The starting design is an antibody Fv modelled against the HTH-type transcriptional activator HxlR. Its heavy CDR-H3 lies against the target's helices and a nearby strand, while heavy CDR-H2 and light CDR-L3 meet a target loop. All structures and binding changes here are computed, and none has been checked by experiment.

Target sequence: MVRGEKDSDCPVESAVKVLSGKWKILILWELRETPKRFAELRRGVTGITEKMLIQQLKELEKDRIIHRKDFHEMPPKVEYSLTERGRKLKPVFDALWKWGREQIQESS

Starting design: VH: QITLKESGPTLVKPTQTLTLTCTVSGFSLTDFAVNWIRQPPGKALEWLGVILPDGRKYYNAAFMSRLTITKDNSKNQVVLTMNNMDPVDTATYYCARQSVDTDYAPFDYWGQGTLVTVSS VL: DIQMTQSPSSLSASVGDRVTITCKASQDVEEGLAWYQQKPGKAPKLLIYDATRRQTGVPDRFSGSGYGTDFTFTISSLQPEDIATYFCQQLDSGPYTFGQGTKLEIK

Structure prediction before any mutation:
């Protein structure tokens, strides 16, 4: 019995699996420098609904890209930040930003 | 459909213990906080306390010595217990839902309230 | 505790009038402020949250503004069904505290 298993995938495919959808990259961009409260993220990710932001944050936390810090206070307060794994995506954010800026300049 | 409904006695004698039950539907007590609030006749609302999805509880210091909030997630019930009732505790009592996923989350759904009269 | 002071305590206005109610917090609450409508014998209904955001299903004539300590609630064109008491709530610090309310009547 012969069994072949591809041990390596395209690295781009792995990144896409984690970053899929329109919103996750934009959320991580907002978290690139400092931790943020929920309202700060909602304001920074233009056009996202609260329901969508909550869902996206839960997925990113499940994938261990972000930390959700609970301050154990009343009123309940939480803060989001990049994990060590999430911080390794910063070059990807930077590349997207640079490419995007070039596209905007060409359009103007 | 999201609902909350307060139930329990409407008349309590001074020194007795009040027990009110908030029965919720359309959401899980493991996902949302439930607050207790009261409104004395003709006066401002007073926040009594909250129970969080994970079971943590916080009370208004003015009532803390007499107040207990518990819940049963499987029965969709939150229970307020308030000891040593006095005529000044006469009020309409409400339970209200609050999200724990956002900052400054308001009380987005309220029960209809139940009037509790404390008199001999 | 953060004291919420609401002004005026009562107000009489005509259908179609612009109505303004203010709420002042004794400490900075950022945008942690909500406005509620309470009709006689009924539970409060959420109108405005985060100081300025309209809750789903709330008519466009209701709006809120402010940040920090000074907040304003506005009804742009008063309707007969708007007879109610209106009050603010701060959501920045425990214990949560409420304004004393503004009783709104139609002339």
């Amino acid at each position: 019995m012969v069994r072949g298993e591809k041990d390596s995938d395209c690295p781009v495919e792995s990144a896409v699996k984690v970053l899929s959808g329109k919103w996750k990259i934009l959320i991580l961009w907002e978290l690139r420098e400092t931790p943020k409260r929920f309202a700060e993220l909602r304001r920074g990710v233009t056009g996202i609904t609260e329901k969508m932001l909550i869902q996206q944050l839960k997925e990113l936390e499940k994938d261990r890209i972000i930390h959700r810090k609970d301050f154990h206070e009343m009123p309940p307060k939480v803060e989001y930040s990049l994990t060590e794994r999430g911080r390794k995506l910063k070059p990807v954010f930077d590349a997207l930003w640079k490419w995007g800026r070039e596209q905007i300049q060409e359009s103007s | 459909q999201i609902t909350l409904k307060e139930s329990g006695p409407t008349l309590v004698k001074p020194t007795q213990t009040l027990t009110l039950t908030c029965t919720v539907s359309g959401f899980s007590l493991t996902d949302f906080a439930v607050n207790w609030i009261r409104q004395p006749p003709g006066k401002a609302l007073e926040w009594l306390g909250v129970i969080l999805p994970d079971g943590r509880k916080y009370y208004n210091a003015a009532f803390m010595s007499r107040l207990t909030i518990t819940k049963d997630n499987s029965k969709n019930q939150v229970v307020l217990t308030m000891n040593n009732m006095d005529p000044v505790d006469t009020a309409t009592y409400y339970c209200a839902r609050q999200s724990v996923d956002t900052d400054y989350a308001p009380f987005d759904y309220w029960g209809q309230g139940t009037l509790v009269t404390v008199s001999s | 505790d953060i004291q919420m002071t609401q002004s005026p305590s009562s107000l009489s206005a005509s259908v179609g009038d612009r109505v303004t109610i203010t709420c002042k917090a004794s400490q900075d609450v950022e945008e942690g402020l909500a406005w509620y409508q309470q009709k006689p014998g009924k539970a409060p209904k959420l109108l405005i949250y985060d100081a300025t955001r309209r809750q789903t299903g709330v008519p466009d004539r209701f709006s809120g503004s402010g940040y920090g300590t000074d907040f304003t609630f506005t009804i742009s064109s008063l309707q007969p069904e708007d007879i109610a008491t209106y009050f603010c709530q701060q959501l920045d610090s425990g214990p949560y505290t409420f304004g004393q309310g503004t009783k709104l009547e139609i002339k």

Numbering runs sequentially along each chain. Antibody residues are marked heavy or light, and all others belong to the target.

## Step 1: Both chains

Heavy Tyr58 hydrogen-bonds to the His72 backbone and rests on Met74, heavy Asp101 meets Ile54, and light Leu91 and Ser93 graze Pro75. What follows from heavy Y58R/D101Y with light L91Y/S93E?

Prediction: Computed binding goes down sharply, so the start remains the working design. The model cannot place this variant reliably, and no single swap can be blamed.

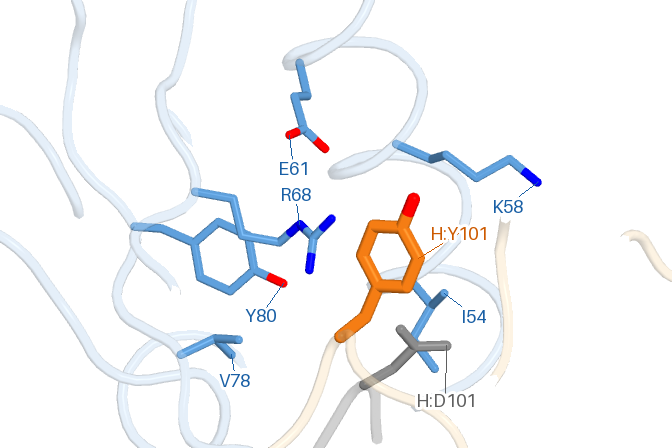
Heavy D101Y (old side chain gray, new orange) is shown with target residues in blue, including Ile54, Arg68 and Tyr80. Here and below, any dashes link polar atoms that lie close in one sampled model; a bond that most other predictions lack is treated as absent in the text.

## Step 2: Neighboring acids

Light Asp50 sits near the similarly charged Glu50 of the target. What does light D50L do?

Prediction: The swap is predicted to be neutral and is not kept. Leucine only brushes Arg42 and Glu50. Any relief from repulsion may be offset by lost attraction to Arg42.

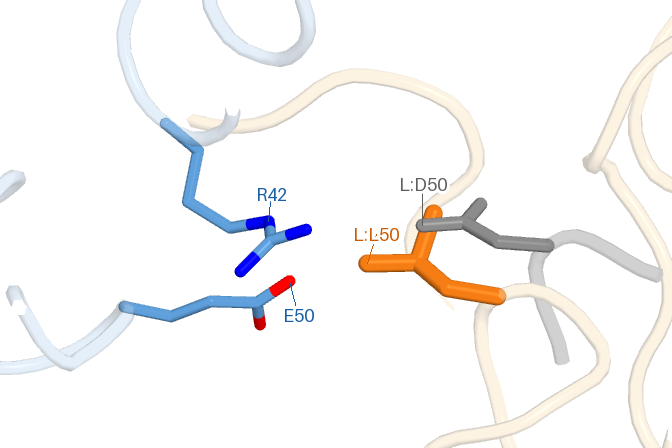
Light D50L appears beside target Arg42 and Glu50.

## Step 3: An amide and a valine

Heavy Asp103 forms a salt bridge with Arg37 and hydrogen-bonds to the backbone of Phe38 and Ala39. Light Gly94 skims Met74 and Pro75. How does heavy D103N with light G94V fare?

Prediction: It scores below the working design and is dropped. Asparagine loses those polar bonds, while the valine gains packing against Met74 and heavy Trp47 loses it. The missing charge is a plausible cause, though either swap could contribute.

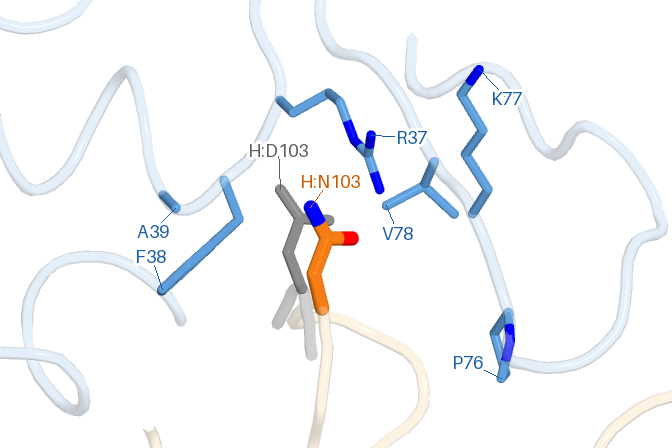
Heavy D103N is drawn with target neighbors including Arg37, Phe38 and Ala39.

## Step 4: Neighboring arginines

Light Arg53 lies against Arg42, positive beside positive. Does light R53H matter?

Prediction: Computed binding is essentially unchanged, and arginine stays. Histidine hardly reaches Arg42, perhaps shedding repulsion and useful packing together.

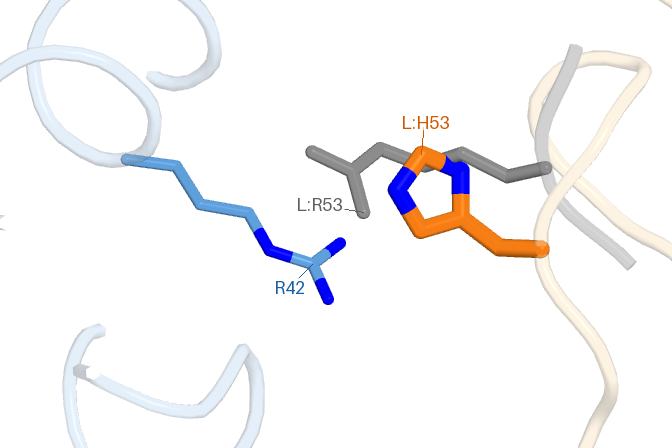
Light R53H is shown beside target Arg42.

## Step 5: Aliphatic residues in CDR-H2

Heavy Arg56 pairs with Asp70 and hydrogen-bonds to His72, while heavy Tyr58 contacts the His72 backbone and Met74. What comes of heavy R56L/Y58V?

Prediction: The pair is expected to reduce affinity and is discarded. Leucine still rests on His72 and valine on Met74, but neither side chain can form polar bonds, which probably explains the cost.

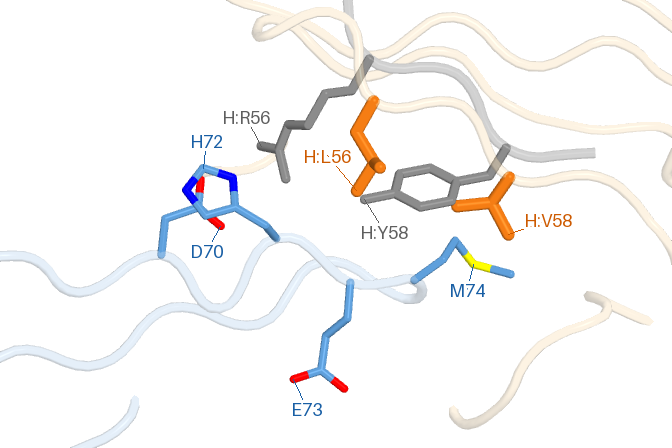
Heavy R56L/Y58V appears with target Asp70, His72, Glu73 and Met74.

## Step 6: Glycine in CDR-H3

What happens when heavy D103G alone removes the side chain that engages Arg37, Phe38 and Ala39?

Prediction: Computed binding goes down, so aspartate stays. Glycine makes only glancing contact with Arg37 and Pro76. A carboxylate seems to suit this site because it can both pair with arginine and accept backbone hydrogen bonds.

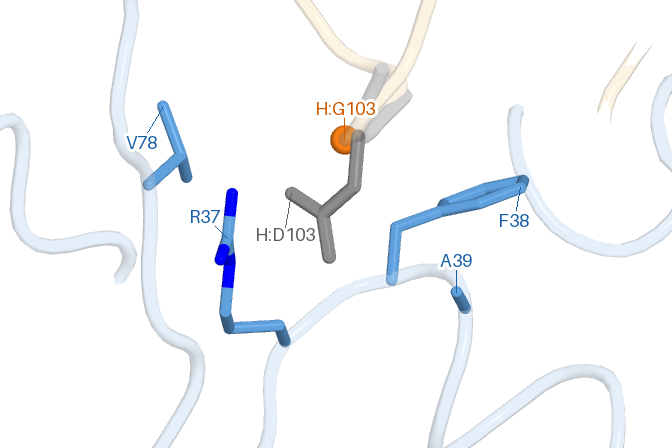
Heavy D103G is shown with target Arg37, Phe38, Ala39 and Val78.

## Step 7: Lysines in CDR-L3

Light Tyr96 presses against Met74 and Pro75, which heavy Val50 and light Leu91 respectively graze. Light Arg53 meets Arg42. How does heavy V50I with light R53Y/L91K/Y96K compare?

Prediction: The set is predicted to be deleterious and is dropped. No dependable structure emerges, but placing charges beside nonpolar methionine and proline is a likely liability.

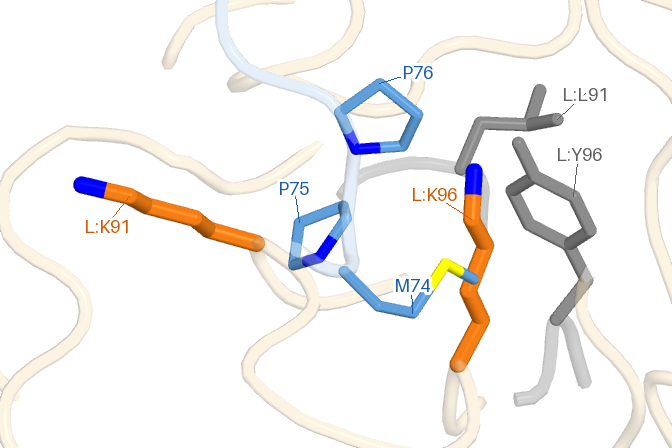
Light L91K/Y96K is drawn near target Met74, Pro75 and Pro76.

## Step 8: Isoleucine at heavy 103

Heavy D103I replaces the acidic partner of Arg37 with a branched hydrocarbon. What is the effect?

Prediction: It scores far below the working design, which stands. With no trustworthy pose, the reason is an inference: isoleucine forfeits the same bonds as glycine and may also crowd a polar site.

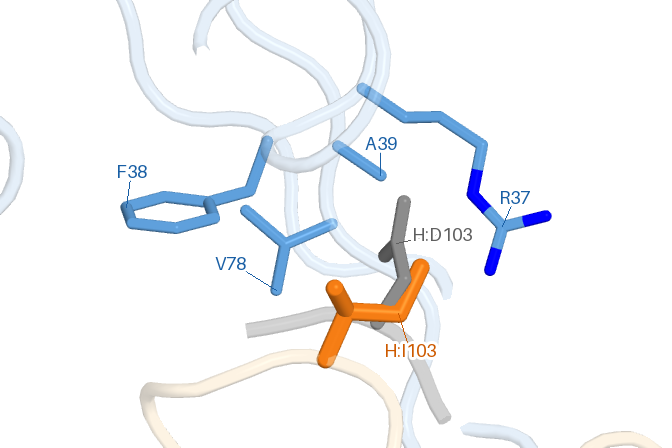
Heavy D103I appears with target Arg37, Phe38, Ala39 and Val78.

## Step 9: Isoleucine at heavy 102

Next door, heavy Thr102 leans on Phe38. What does heavy T102I do?

Prediction: The swap is expected to enhance affinity and enters the working design. Isoleucine keeps the Phe38 contact and also reaches Ile54. This hydrophobic patch apparently prefers extra hydrocarbon to a hydroxyl.

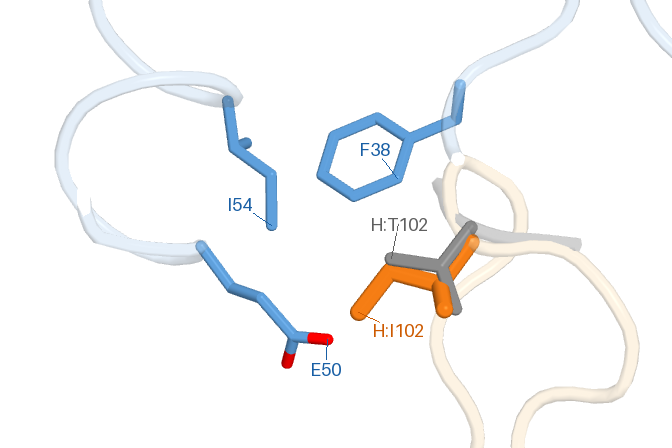
Heavy T102I is shown with target Phe38, Glu50 and Ile54.

## Step 10: Three loops

Heavy Ser99 has no stable contact, light Arg53 touches Arg42 and now pairs with Glu50, and light Asp92 and Ser93 skim Pro75. What about heavy S99H with light R53K/D92N/S93A?

Prediction: The combination scores about level with the working design and is not adopted. Histidine meets Phe38 and Glu50, and heavy Arg97 pairs with Glu50. However, the lysine sits near positive Arg43 and heavy Ile102 loses Ile54, so gains and losses may cancel.

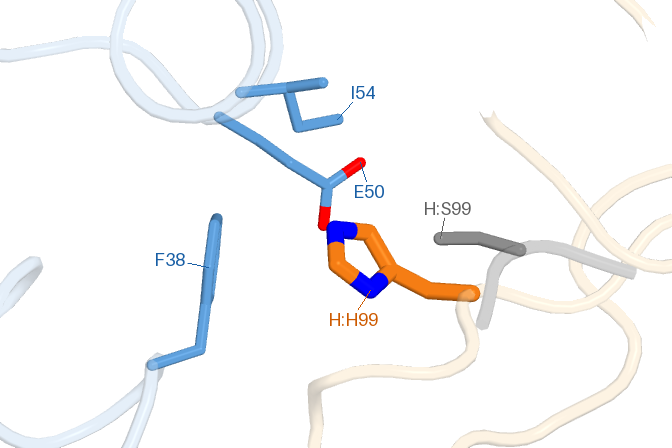
Heavy S99H is drawn among target Phe38, Glu50 and Ile54.

## Step 11: Replacing arginines

Heavy Arg56 bonds to Asp70 and His72, and light Arg53 to Glu50. Light Asp92 grazes Pro75, while light Val29 has no lasting contact. How does heavy R56K with light V29I/R53T/D92H fare?

Prediction: Computed binding goes down, and the swaps are set aside. Lysine hydrogen-bonds to the His72 backbone, and threonine scarcely reaches Arg42. Losing both salt bridges may be responsible.

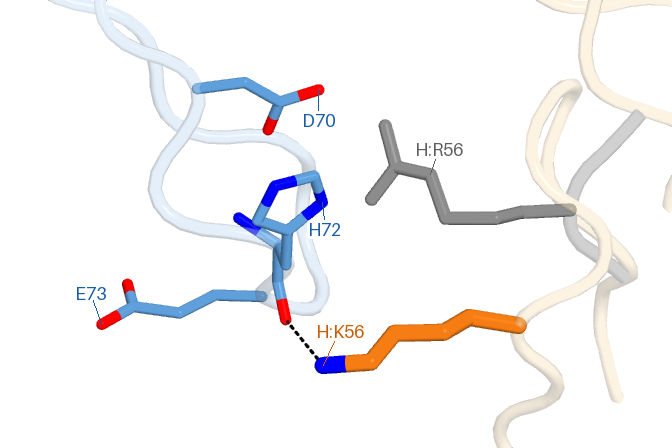
Heavy R56K appears beside target Asp70, His72 and Glu73.

## Step 12: Two histidines

Heavy Ser99 still lacks a partner, and light Asp92 only brushes Pro75. What does heavy S99H with light D92H bring?

Prediction: The pair is predicted to be beneficial, and both are carried forward. Heavy His99 settles on Ile54, while light His92 stays peripheral. Heavy Asp101 gains contact with Val78 and a hydrogen bond to Tyr80, although heavy Val100 loses its backbone bond to Arg68. A better-seated CDR-H3 could explain the gain, but neither swap is tested alone.

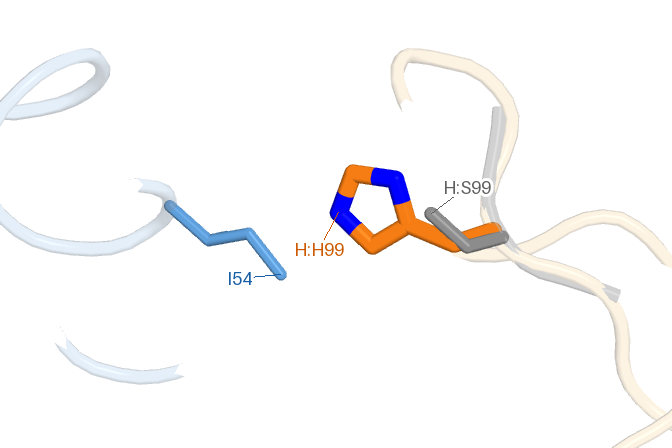
Heavy S99H is shown beside target Ile54.

## Step 13: An acid at heavy 99

With heavy His99 resting on Ile54, what does heavy H99D do?

Prediction: It is expected to reduce affinity, so histidine stays. Aspartate hardly reaches Ile54, heavy Asp101 loses Val78 and Tyr80, and heavy Asp31 loses a salt bridge to Lys58. A ring probably covers nonpolar Ile54 better than a short acid can.

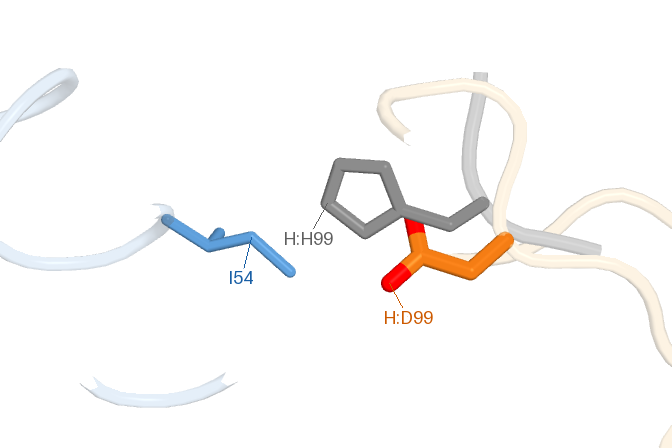
Heavy H99D is drawn next to target Ile54.

## Step 14: Similar sizes

Heavy Asp101 now engages Arg68, Val78 and Tyr80. Heavy Val50 grazes Met74, heavy Leu52 grazes Pro76, and light Tyr96 covers Met74 and Pro75. What follows from heavy V50I/L52N/D101N with light Y96F?

Prediction: Computed binding goes down steeply, and the set is rejected. Heavy Asn101 hydrogen-bonds to Arg68 and Tyr80 but forms no salt bridge, while the other swapped positions keep their contacts. Heavy Arg56 also loses its bridge to Asp70, and heavy Asp103 its bond to Ala39. Weaker charge pairing is a possible explanation.

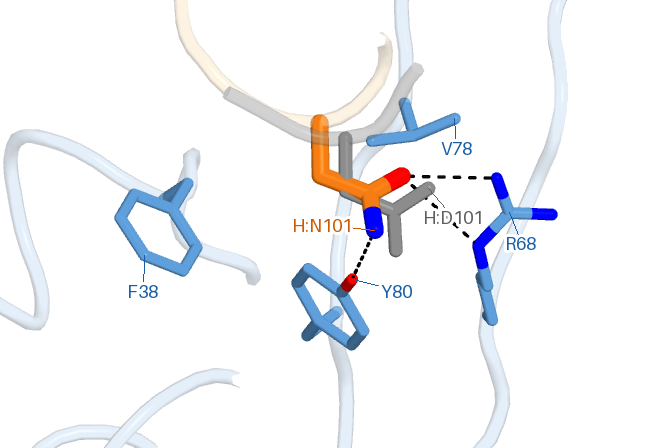
Heavy D101N appears with target Phe38, Arg68, Val78 and Tyr80.

## Step 15: CDR-H1, CDR-H2 and CDR-L1

Heavy Asp31 pairs with Lys58, and heavy Arg56 bonds to Asp70 and His72. Heavy Phe32 and light Glu31 currently have no regular partners. How does heavy D31E/F32Y/R56I with light E31Y compare?

Prediction: It scores above the working design and replaces it. Heavy Glu31 keeps the Lys58 bridge, heavy Tyr32 stays unengaged, and light Tyr31 brushes Ala39. Heavy Ile56 gives up Asp70 but rests on His72, which now hydrogen-bonds to heavy Asp54. Heavy Tyr58 adds contact with Glu73. These gains may outweigh the lost bridge, though no single swap earns the credit. Unlike step 5, this set retains heavy Tyr58.

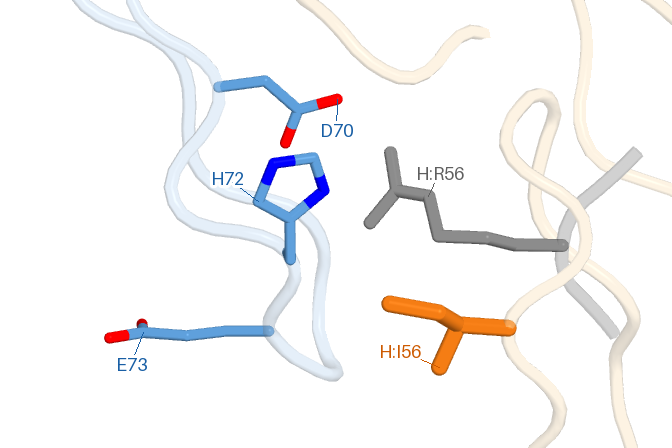
Heavy R56I is shown with target Asp70, His72 and Glu73.

## Step 16: Hydroxyls and charges

Heavy Tyr58 lies along His72 to Met74, heavy Val100 meets Pro76, heavy Asp101 bonds to Arg68 and Tyr80, and light Arg53 touches Arg42. What comes of heavy Y58F/V100T/D101G with light R53H?

Prediction: The set is predicted to be strongly deleterious and is not kept. Its pose is too uncertain to interpret, but removing the heavy Asp101 carboxylate and heavy Tyr58 hydroxyl plausibly costs important bonds.

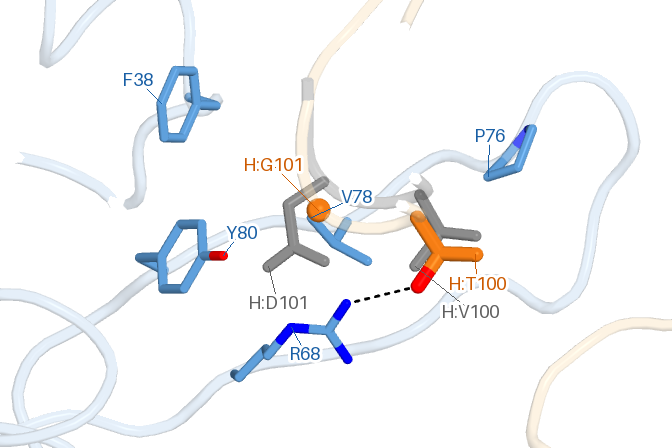
Heavy V100T/D101G is drawn with target Phe38, Arg68, Pro76, Val78 and Tyr80.

## What the target favors

The best design comes from step 15 and scores far above the start in predicted binding. It carries heavy D31E/F32Y/R56I/S99H/T102I and light E31Y/D92H.

Final design: VH: QITLKESGPTLVKPTQTLTLTCTVSGFSLTEYAVNWIRQPPGKALEWLGVILPDGIKYYNAAFMSRLTITKDNSKNQVVLTMNNMDPVDTATYYCARQHVDIDYAPFDYWGQGTLVTVSS VL: DIQMTQSPSSLSASVGDRVTITCKASQDVEYGLAWYQQKPGKAPKLLIYDATRRQTGVPDRFSGSGYGTDFTFTISSLQPEDIATYFCQQLHSGPYTFGQGTKLEIK

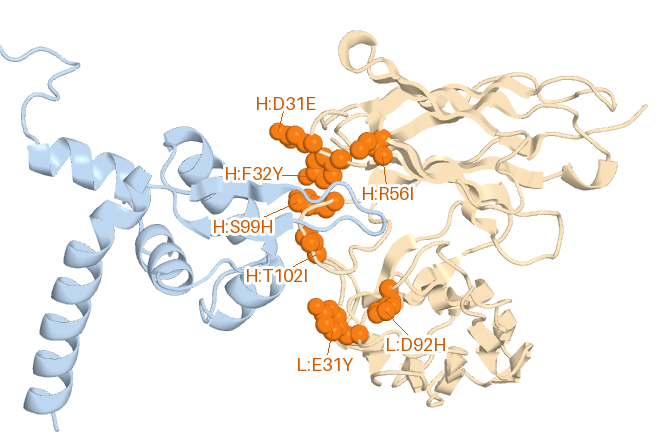
The final complex shows the target in pale blue and the binder in pale orange, with changed side chains as orange spheres.

The predictions favor a CDR-H3 that alternates packing residues with acids. Heavy His99 and Ile102 cover Ile54 and Phe38, heavy Asp101 bonds to Arg68 and Tyr80, and heavy Asp103 holds Arg37 and the nearby backbone. Single swaps support the choices at heavy 99, 102 and 103. The case for heavy Asp101 rests on combined swaps, all with large predicted losses.

Around this core, the models favor aromatic residues at heavy 47, heavy 58 and light 96 against the Met74 loop, and an acid at heavy 31 facing Lys58. Heavy 56 can be hydrophobic in the right company, and light 50 and 53 each tolerate an uncharged replacement. The predictions argue against removing either of those CDR-H3 acids, putting an acid at heavy 99 and, less certainly, replacing heavy Tyr58 or bringing lysines up to Met74 and Pro75.